User: The target is a tyrosine specific protein phosphatases domain-containing protein from Actinomycetota.

Target sequence: MAPRLRGKWALGITPRNFTWILKDKLAICERPGGVGDSHRRVRRQEEIIWLRENGFGCVISIIAAPHNLHNYDELQLPYRHRPFNTEHPDPYLKALYTEIRELLNHGTKLLVHSEELGDRIIGVMGGYIRWAGLVDDPTQAIQVTERIAGRQLDPFAREIIMRAKEI

Starting antibody Fv, numbered sequentially along each chain: VH: EVQLVQSGAEVKKPGASVKVSCKASGYNITRGIMHWVRQAPGQGLEWIGGILPKLDAPFYRRKFQGRVTMTADTSTSTVYMELSSLRSEDTAVYYCARLVGVSDPDEHYWGQGTLVTVSS VL: DVQVTQSPSSLSASVGDRVTITCRSSQSLQFYKGVYILSWYLHKPGKAPQLLIYEASNRASGVPDRFSGSGSGTDFTLTISSLQPEDFATYYCQQDLRAPLTFGQGTKVEIK

Co-folded model of the target and the binder:
């Protein structure tokens, strides 16, 4: 009889494109389970398990549709659904940034995810870095964000960072 | 009055490492990126990288990736750049600098420079 | 990476001459409407670089008004309206819009 994997040794797998924004405090990734047609239930569960087993205390999803968010409840990882508001982005960002800051101030290790690791979520995170006062200068905030992302930002992402102090 | 004061000149052999310090006075190093720029003899200015001390987030030009480490000690207002596996072409004057930004254009400062000579 | 290229590489001039140095970037340096992240530096041997112009056209504090910068997009110019003895130096343009930060190759201004 083959031994069964149980307890903390069923550790899951790292979500795709997992990236620290603030080391050991705030990270981003793609939607657990993959993107588009390659989406897999088992992989989604393994990625959520990995987050839980690595001490993440909350997940914020900015994806428009709530598809598969019940998997967080099933795997006992707290989550919040904050679909990105393209029509009124600044009130949305103020609420989101306030929530992120409060979670981090209470010691919650936080993951924010989108459908894929595109310039929207990267720009949102760069905006947080500047809004929260971690970098005041907008050109430096953009440079830090591009370093974290490993690529140049599009105009949408740059604009979020540029106006972050007005939010 | 803001000053960036760097450690003194160094003579090194190929394959060694050098660590240059940059101590800020009158300036809070957590306010932005501290950059490192060098000039080899007969050459132009070359950006090496920078560090954002508040996030402990270094940035390196690809050419130096794997050989350079930038760190900060906010309690002493000091930034460090360590360059390893030194070669003769690393002979240069090394500067720390706060480069001008959009938000506070009067916040720009350069260290006095540190000559590093790599010779056998 | 954003490349910046200066012209000329060197020039000879007399005190009182008008000097013009150009800088061309491989990408637009526009950060915001009307704002271009291009700086000009003066550098003399044994001294730290000195900021002359930031955001393409703004004189840094304490810089004499004979120094002016102009340009937009990808094409920028530093002008010294009447060269002084202390202006014989090497001049660099530098973009700070995107990492890696890049300097032009330099323009050495020499006494004729």
């Amino acid at each position: 009889m083959a031994p069964r994997l149980r307890g903390k040794w069923a550790l899951g797998i790292t979500p795709r494109n997992f990236t620290w924004i603030l080391k050991d405090k705030l990270a981003i990734c793609e939607r657990p389970g993959g993107v588009g047609d390659s989406h897999r239930r088992v992989r989604r569960q393994e990625e959520i398990i990995w987050l839980r087993e690595n001490g993440f205390g909350c997940v914020i999803s900015i994806i428009a549709a709530p598809h598969n968010l019940h998997n967080y409840d099933e795997l006992q990882l707290p989550y919040r659904h904050r679909p990105f508001n393209t029509e009124h982005p600044d009130p949305y960002l103020k609420a989101l940034y306030t929530e992120i800051r409060e979670l981090l101030n209470h010691g919650t290790k936080l993951l924010v995810h989108s459908e894929e690791l595109g310039d929207r979520i990267i720009g949102v995170m760069g905006g947080y870095i500047r809004w929260a006062g971690l970098v005041d200068d907008p050109t430096q905030a953009i440079q830090v964000t591009e370093r974290i992302a490993g690529r140049q930002l599009d105009p949408f992402a740059r604009e979020i960072i540029m106006r972050a102090k007005e939010i | 009055e803001v000053q960036l004061v760097q450690s003194g000149a160094e003579v090194k052999k190929p394959g060694a490492s050098v660590k240059v310090s940059c101590k800020a006075s009158g300036y809070n190093i957590t306010r932005g990126i501290m950059h490192w720029v060098r000039q080899a003899p007969g050459q132009g200015l070359e950006w090496i990288g920078g560090i954002l001390p508040k996030l402990d987030a270094p940035f390196y030009r690809r050419k130096f990736q794997g050989r350079v480490t930038m760190t900060a000690d906010t309690s002493t207002s000091t930034v460090y750049m360590e360059l390893s596996s030194l070669r003769s072409e690393d002979t240069a004057v090394y500067y720390c600098a706060r480069l001008v930004g959009v938000s506070d254009p009067d916040e720009h400062y350069w260290g006095q420079g540190t000559l590093v000579t790599v010779s056998s | 990476d954003v490349q910046v290229t200066q012209s000329p590489s060197s020039l000879s001039a007399s005190v009182g001459d008008r000097v013009t140095i150009t800088c061309r970037s491989s990408q637009s340096l526009q950060f915001y409407k009307g704002v271009y992240i291009l700086s000009w530096y003066l550098h003399k041997p044994g001294k730290a670089p000195q900021l002359l112009i930031y955001e393409a056209s703004n004189r840094a504090s304490g810089v004499p008004d004979r120094f002016s910068g102009s340009g937009s997009g990808t094409d920028f110019t530093l002008t010294i309206s009447s060269l002084q003895p202390e202006d014989f130096a090497t001049y660099y343009c530098q973009q700070d819009l995107r990492a890696p930060l890049t300097f032009g190759q330099g323009t050495k201004v020499e006494i004729k």

All structures and binding effects discussed here are computed, not measured.

Heavy-chain K54 hydrogen-bonds to the backbone of target G133 and rests against L134. Is binding enhanced by K54G?

Reply: Yes, predicted binding is enhanced, making this the best design so far. Glycine only grazes target L22 and L134. Heavy-chain R31 now meets target G133 and D136, though near the like-charged K165, while heavy-chain R98 loses its hydrogen bond to target Q140. Removing the lysine may make room for R31.

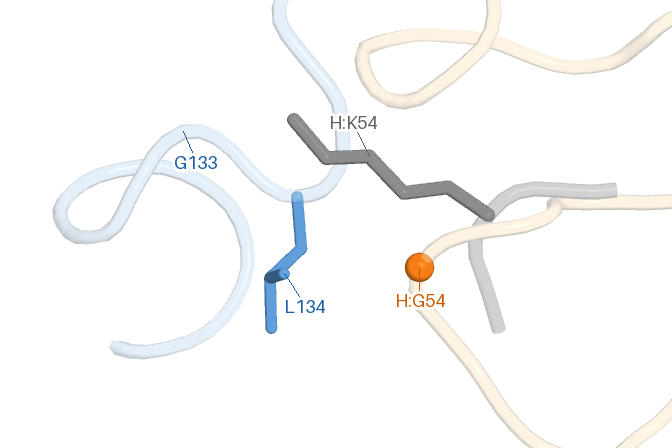
Heavy-chain K54G beside target G133 and L134, with the old side chain gray, the new one orange and target residues blue. Dashes in these pictures mark polar contacts in a single prediction; the text follows the consensus of the predictions, so the two can differ.

User: Heavy-chain G101 makes a backbone hydrogen bond to target D137, and light-chain A99 brushes target Q143. Is binding preserved in heavy-chain G101T + light-chain A99I?

Reply: It is preserved and improved in the prediction, so both mutations carry forward. T101 lies against target D137 without that bond, and I99 against target Q143, while heavy-chain V102 leaves target P138. Fuller packing probably helps, but neither mutation can be credited alone.

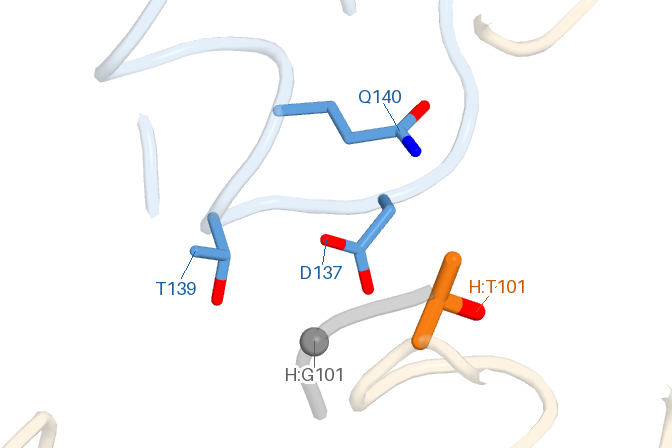
Heavy-chain G101T with target D137, T139 and Q140.

User: Heavy-chain R31 now hydrogen-bonds to the backbones of target G133 and D136 and forms a salt bridge with D136. Does R31W retain less affinity than the best design so far?

Reply: Yes, it is predicted to retain less. Tryptophan only skims target D136, and heavy-chain L55 loses contact with target I129. The bulky ring seems unable to settle against this loop and replace the polar bonds.

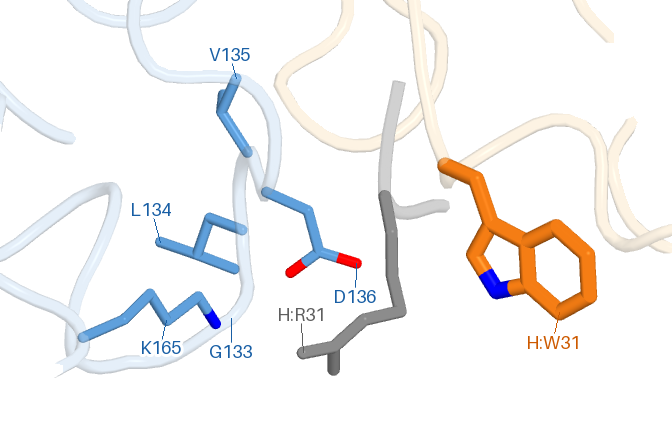
Heavy-chain R31W with target G133 through D136 and K165.

User: Light-chain I99 sits against target Q143. Tell me if I99Y compromises binding.

Reply: Yes, modelled binding is severely compromised. Tyrosine still meets Q143, but backbone hydrogen bonds disappear between heavy-chain R31 and target D136, and between heavy-chain I33 and target Q140. An oversized ring here may push the heavy chain out of position.

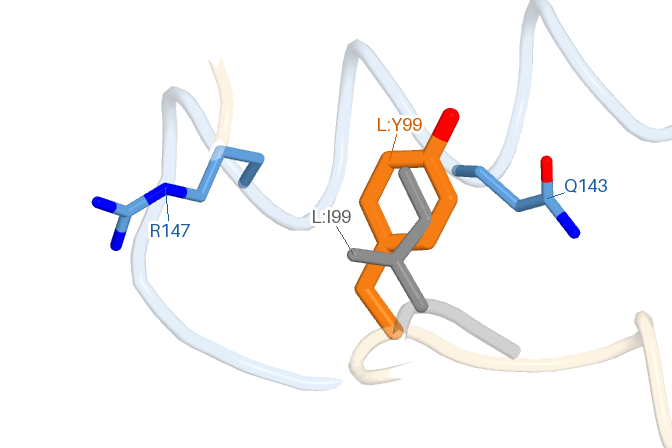
Light-chain I99Y with target Q143 and R147.

User: Heavy-chain G32 hardly reaches target Q140. Does G32R cost us anything in binding?

Reply: No, it gains predicted binding and joins the best design so far. R32 forms a salt bridge with target D136, and heavy-chain R31 adds contact with target L134 and is no longer near K165. Another positive charge likely suits this acidic stretch of loop.

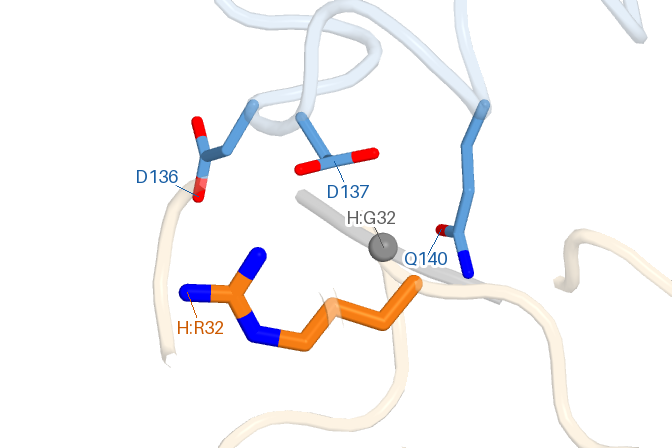
Heavy-chain G32R with target D136, D137 and Q140.

User: Heavy-chain I33 holds target Q140 through packing and a backbone hydrogen bond, while heavy-chain T101 touches target D137. Is binding enhanced by I33Y + T101N?

Reply: No, computed binding is greatly diminished. The mutant cannot be placed reliably on the target, so there are no contacts to explain the loss or separate the two mutations.

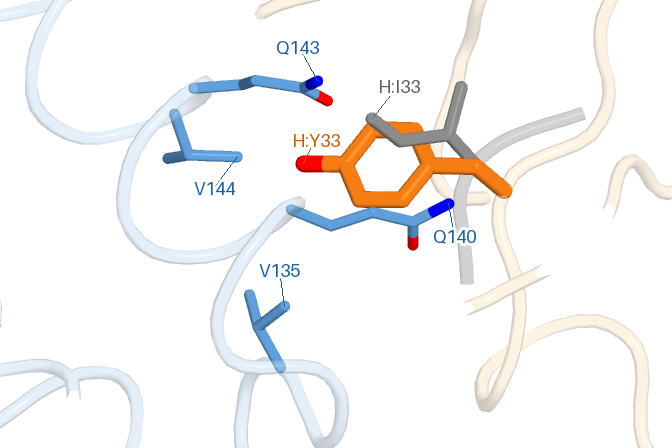
Heavy-chain I33Y laid onto the earlier design's pose, with target V135, Q140, Q143 and V144.

User: Light-chain F31 nestles against target P138, T139, I142 and M162. Is binding preserved in F31L?

Reply: Yes, predicted binding is essentially preserved, and with no gain F31 stays. Leucine keeps only the M162 contact but adds a backbone hydrogen bond to target R158, while heavy-chain S103 bonds to the backbone of target D136. These bonds may offset the reduced packing.

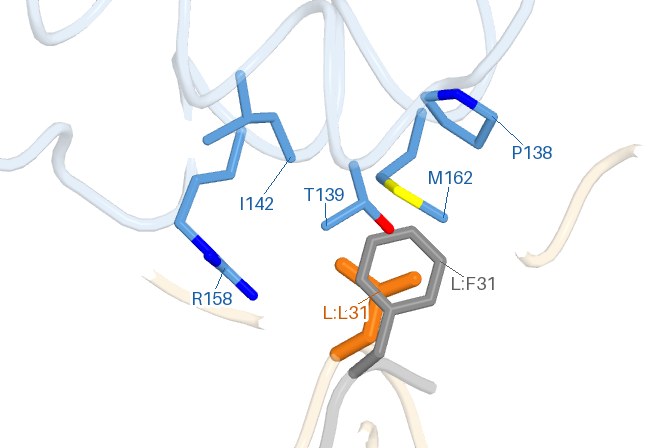
Light-chain F31L with target P138, T139, I142, R158 and M162.

User: Heavy-chain R31 spans target G133, L134 and D136, with its salt bridge intact. Does R31T retain less affinity than the best design so far?

Reply: No, its expected affinity is about the same, and R31 stays. Threonine touches target L134 and hydrogen-bonds to D136. A compact polar residue apparently suffices, at least with heavy-chain R32 supplying a charge next door.

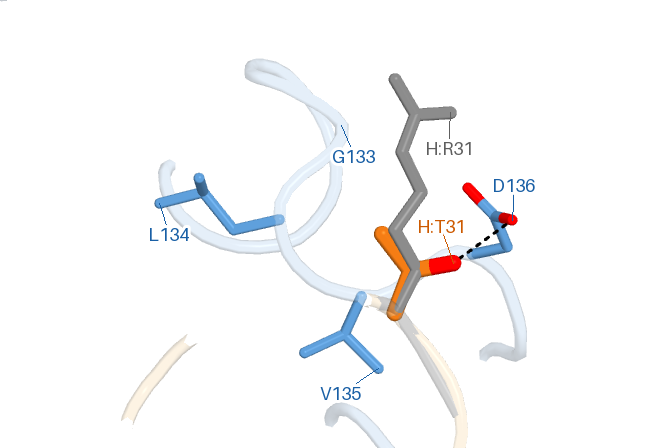
Heavy-chain R31T with target G133 through D136.

User: Heavy-chain R31 and R32 both form salt bridges with target D136. Tell me if R31P + R32F compromises binding.

Reply: No, modelled binding is intact, though the pair is not adopted. Both new residues lean on target D136, and proline also touches V135 and makes a backbone hydrogen bond with D136. Among other shifts, light-chain D96 gains a hydrogen bond to target Q143. Close fit may therefore substitute for the salt bridges.

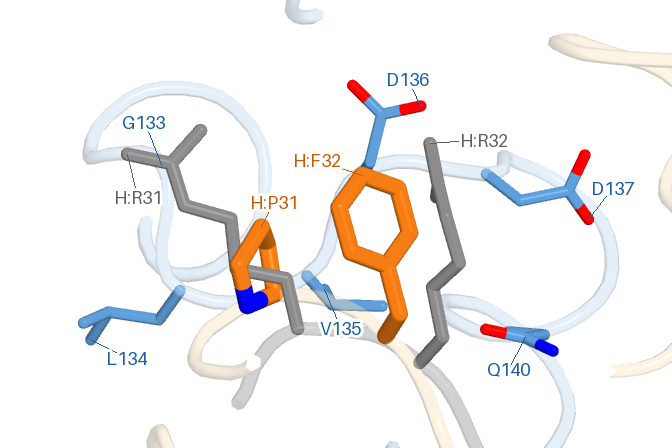
Heavy-chain R31P + R32F with target G133 through D137 and Q140.

User: Heavy-chain F59 covers target Q143, V144 and R147, and light-chain F31 covers target P138, T139, I142 and M162. Does heavy-chain F59M + light-chain F31V cost us anything?

Reply: No cost is predicted; binding holds, and the design stays as it is. Methionine keeps target V144 and R147, while valine keeps only M162. Heavy-chain L52 and L55 pick up target V144 and I129 respectively, which may compensate for the missing rings.

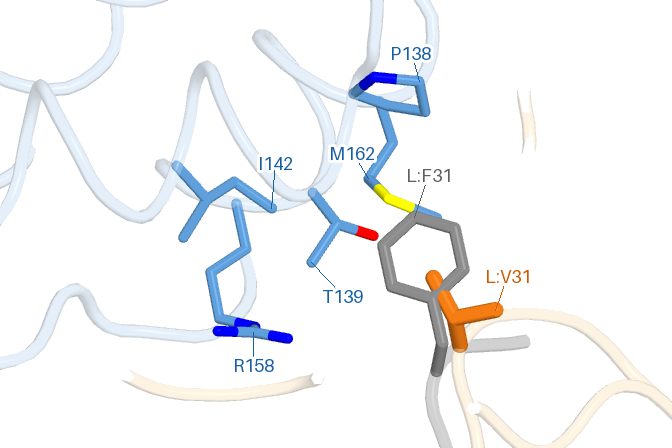
Light-chain F31V with target P138, T139, I142, R158 and M162.

User: Heavy-chain I33 packs and bonds with target Q140, and heavy-chain S103 hydrogen-bonds to target D137 through both backbone and side chain. Is binding enhanced by I33P + S103G?

Reply: No, it is sharply diminished in the prediction, and no dependable binding arrangement emerges. Proline lacks a backbone NH and glycine lacks serine's hydroxyl, so either could remove an anchoring bond, but that is an inference from chemistry alone.

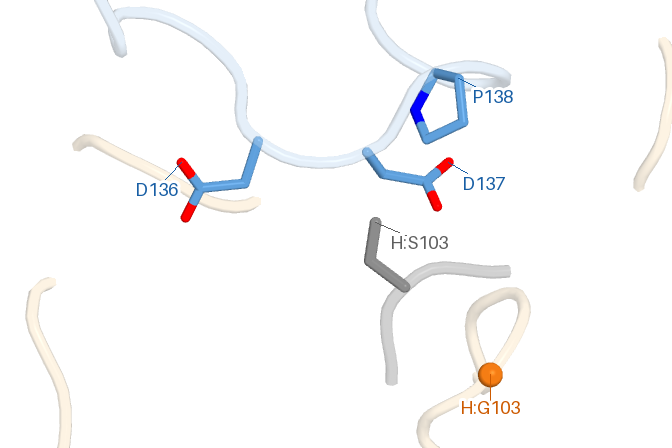
Heavy-chain S103G laid onto the earlier design's pose, with target D136, D137 and P138.

User: Light-chain L101 just grazes target Q143, while heavy-chain I33 holds target Q140. Is binding preserved in heavy-chain I33Y + light-chain L101Y?

Reply: No, predicted binding is greatly reduced, and the antibody sits differently. Y33 now engages target D119 and Q152 through D154, while Y101 meets target P155 and R158. The original site may not accommodate the larger rings. Both mutants containing I33Y fare badly, although neither isolates it.

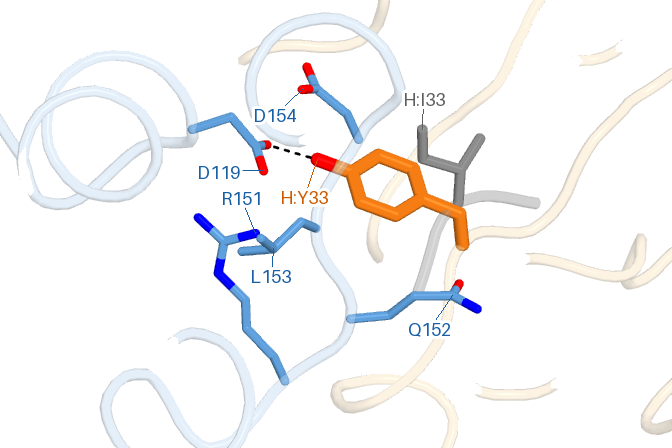
Heavy-chain I33Y with the old binder laid onto the new pose, beside target D119 and R151 through D154.

User: Heavy-chain V102 touches target P138 and makes a backbone hydrogen bond to D137, while light-chain Y32 rests on target M162. Does heavy-chain V102I + light-chain Y32F retain less affinity than the best design so far?

Reply: No, it retains about the same computed affinity and is not carried forward. Those contacts all persist, and heavy-chain S103 adds a bond to the backbone of target D136. The extra carbon seems tolerated and the tyrosine hydroxyl dispensable.

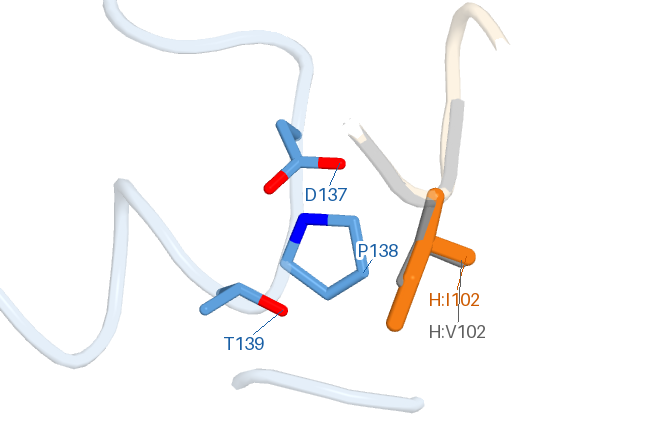
Heavy-chain V102I with target D137, P138 and T139.

User: Heavy-chain R32 pairs with target D136. Light-chain R98 forms a salt bridge with target E146, touches Q152 and lies near the like-charged R158. Tell me if heavy-chain R32Y + light-chain R98N compromises binding.

Reply: Yes, predicted binding is compromised. Tyrosine hydrogen-bonds to target D136, but asparagine makes only glancing contact with target Q143, and both salt bridges vanish. Since an earlier mutant tolerates phenylalanine at heavy-chain 32, losing the bridge to E146 is the likelier cause, though it is not tested alone.

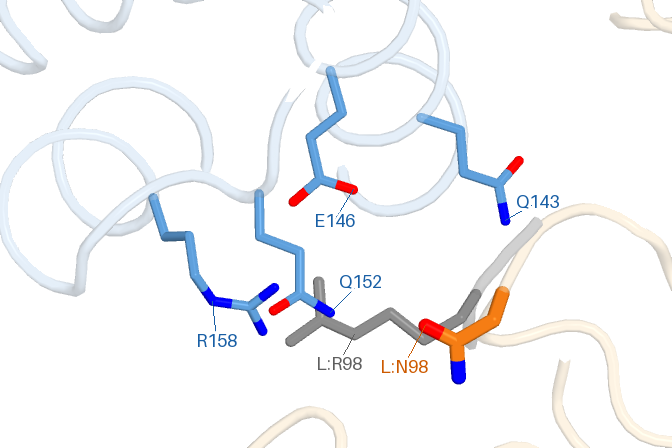
Light-chain R98N with target Q143, E146, Q152 and R158.

User: Light-chain I99 contacts target Q143. Does I99T cost us anything in binding?

Reply: No, modelled binding holds, with no gain to displace I99. Threonine keeps that contact, and light-chain D96 adds a hydrogen bond to target Q143. Set beside I99Y, this suggests that compact size matters more here than hydrophobicity.

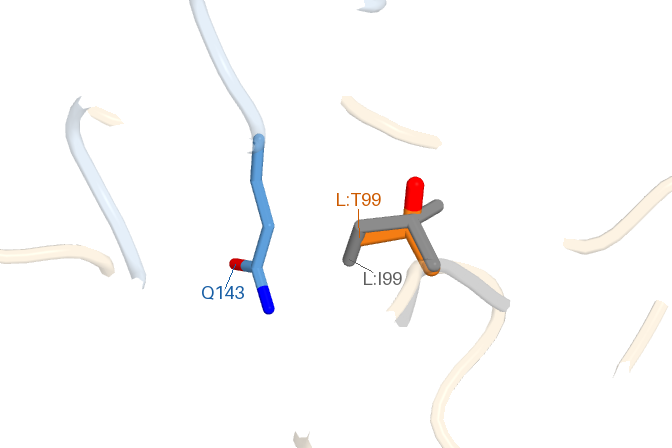
Light-chain I99T with target Q143.

User: Light-chain L101 makes only faint contact with target Q143. Is binding enhanced by L101F?

Reply: No, predicted binding is diminished. Phenylalanine meets Q143 more fully, and heavy-chain T101 gains contacts with target D137 and Q140. However, heavy-chain P58 loses its backbone hydrogen bond to target R147, and heavy-chain V102 leaves target P138. The ring may shift neighbouring loops at a net cost.

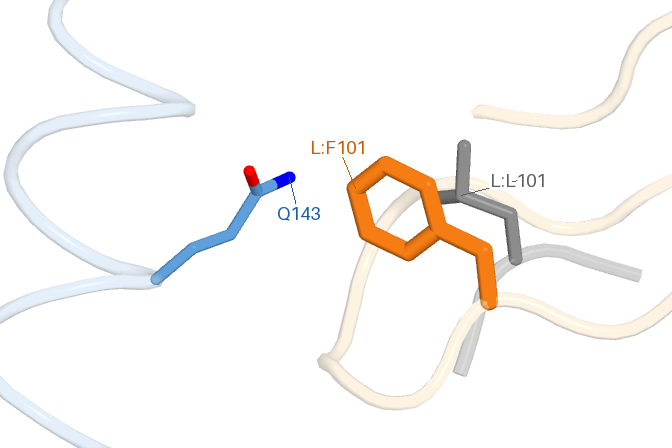
Light-chain L101F with target Q143.

User: Which design ranks best overall?

Reply: The one with heavy-chain G32R + K54G + G101T and light-chain A99I. It is predicted to bind far better than the start, with a confidently modelled interface.

Its sequence is: VH: EVQLVQSGAEVKKPGASVKVSCKASGYNITRRIMHWVRQAPGQGLEWIGGILPGLDAPFYRRKFQGRVTMTADTSTSTVYMELSSLRSEDTAVYYCARLVTVSDPDEHYWGQGTLVTVSS VL: DVQVTQSPSSLSASVGDRVTITCRSSQSLQFYKGVYILSWYLHKPGKAPQLLIYEASNRASGVPDRFSGSGSGTDFTLTISSLQPEDFATYYCQQDLRIPLTFGQGTKVEIK

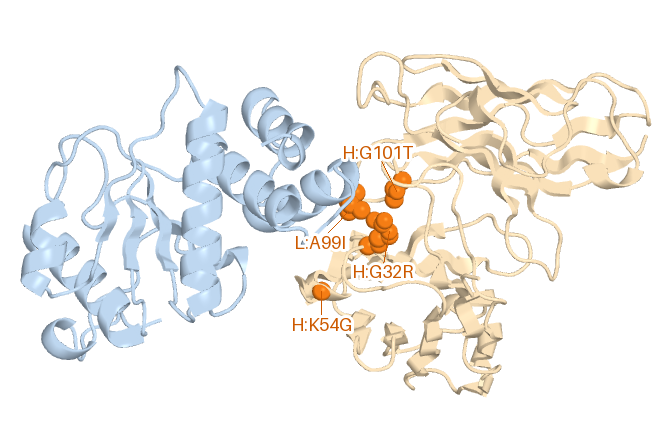
The whole final complex, with the target pale blue, the binder pale orange and side chains that differ from the start as orange spheres.

User: What does this target want from a binder?

Reply: The predictions favor a heavy chain fitted closely to the target's acidic D136 and D137. Arginines at heavy-chain 31 and 32 serve well, although threonine at 31 or a proline and phenylalanine pair does about equally. Heavy-chain T101, V102 and S103 surround target D137, heavy-chain I33 holds target Q140, and glycine is preferred to lysine at heavy-chain 54.

Along the target's helices, they favor a compact branched residue at light-chain 99 against target Q143, and probably arginine at light-chain 98 opposite target E146. Heavy-chain 59 and light-chain 31 and 32 supply hydrophobic contact and tolerate somewhat smaller nonpolar side chains.

They disfavor tryptophan at heavy-chain 31 and aromatic rings at light-chain 99 or 101. Replacing heavy-chain I33 also looks risky, since every mutant that does so is predicted to bind far worse, though each carries a second mutation.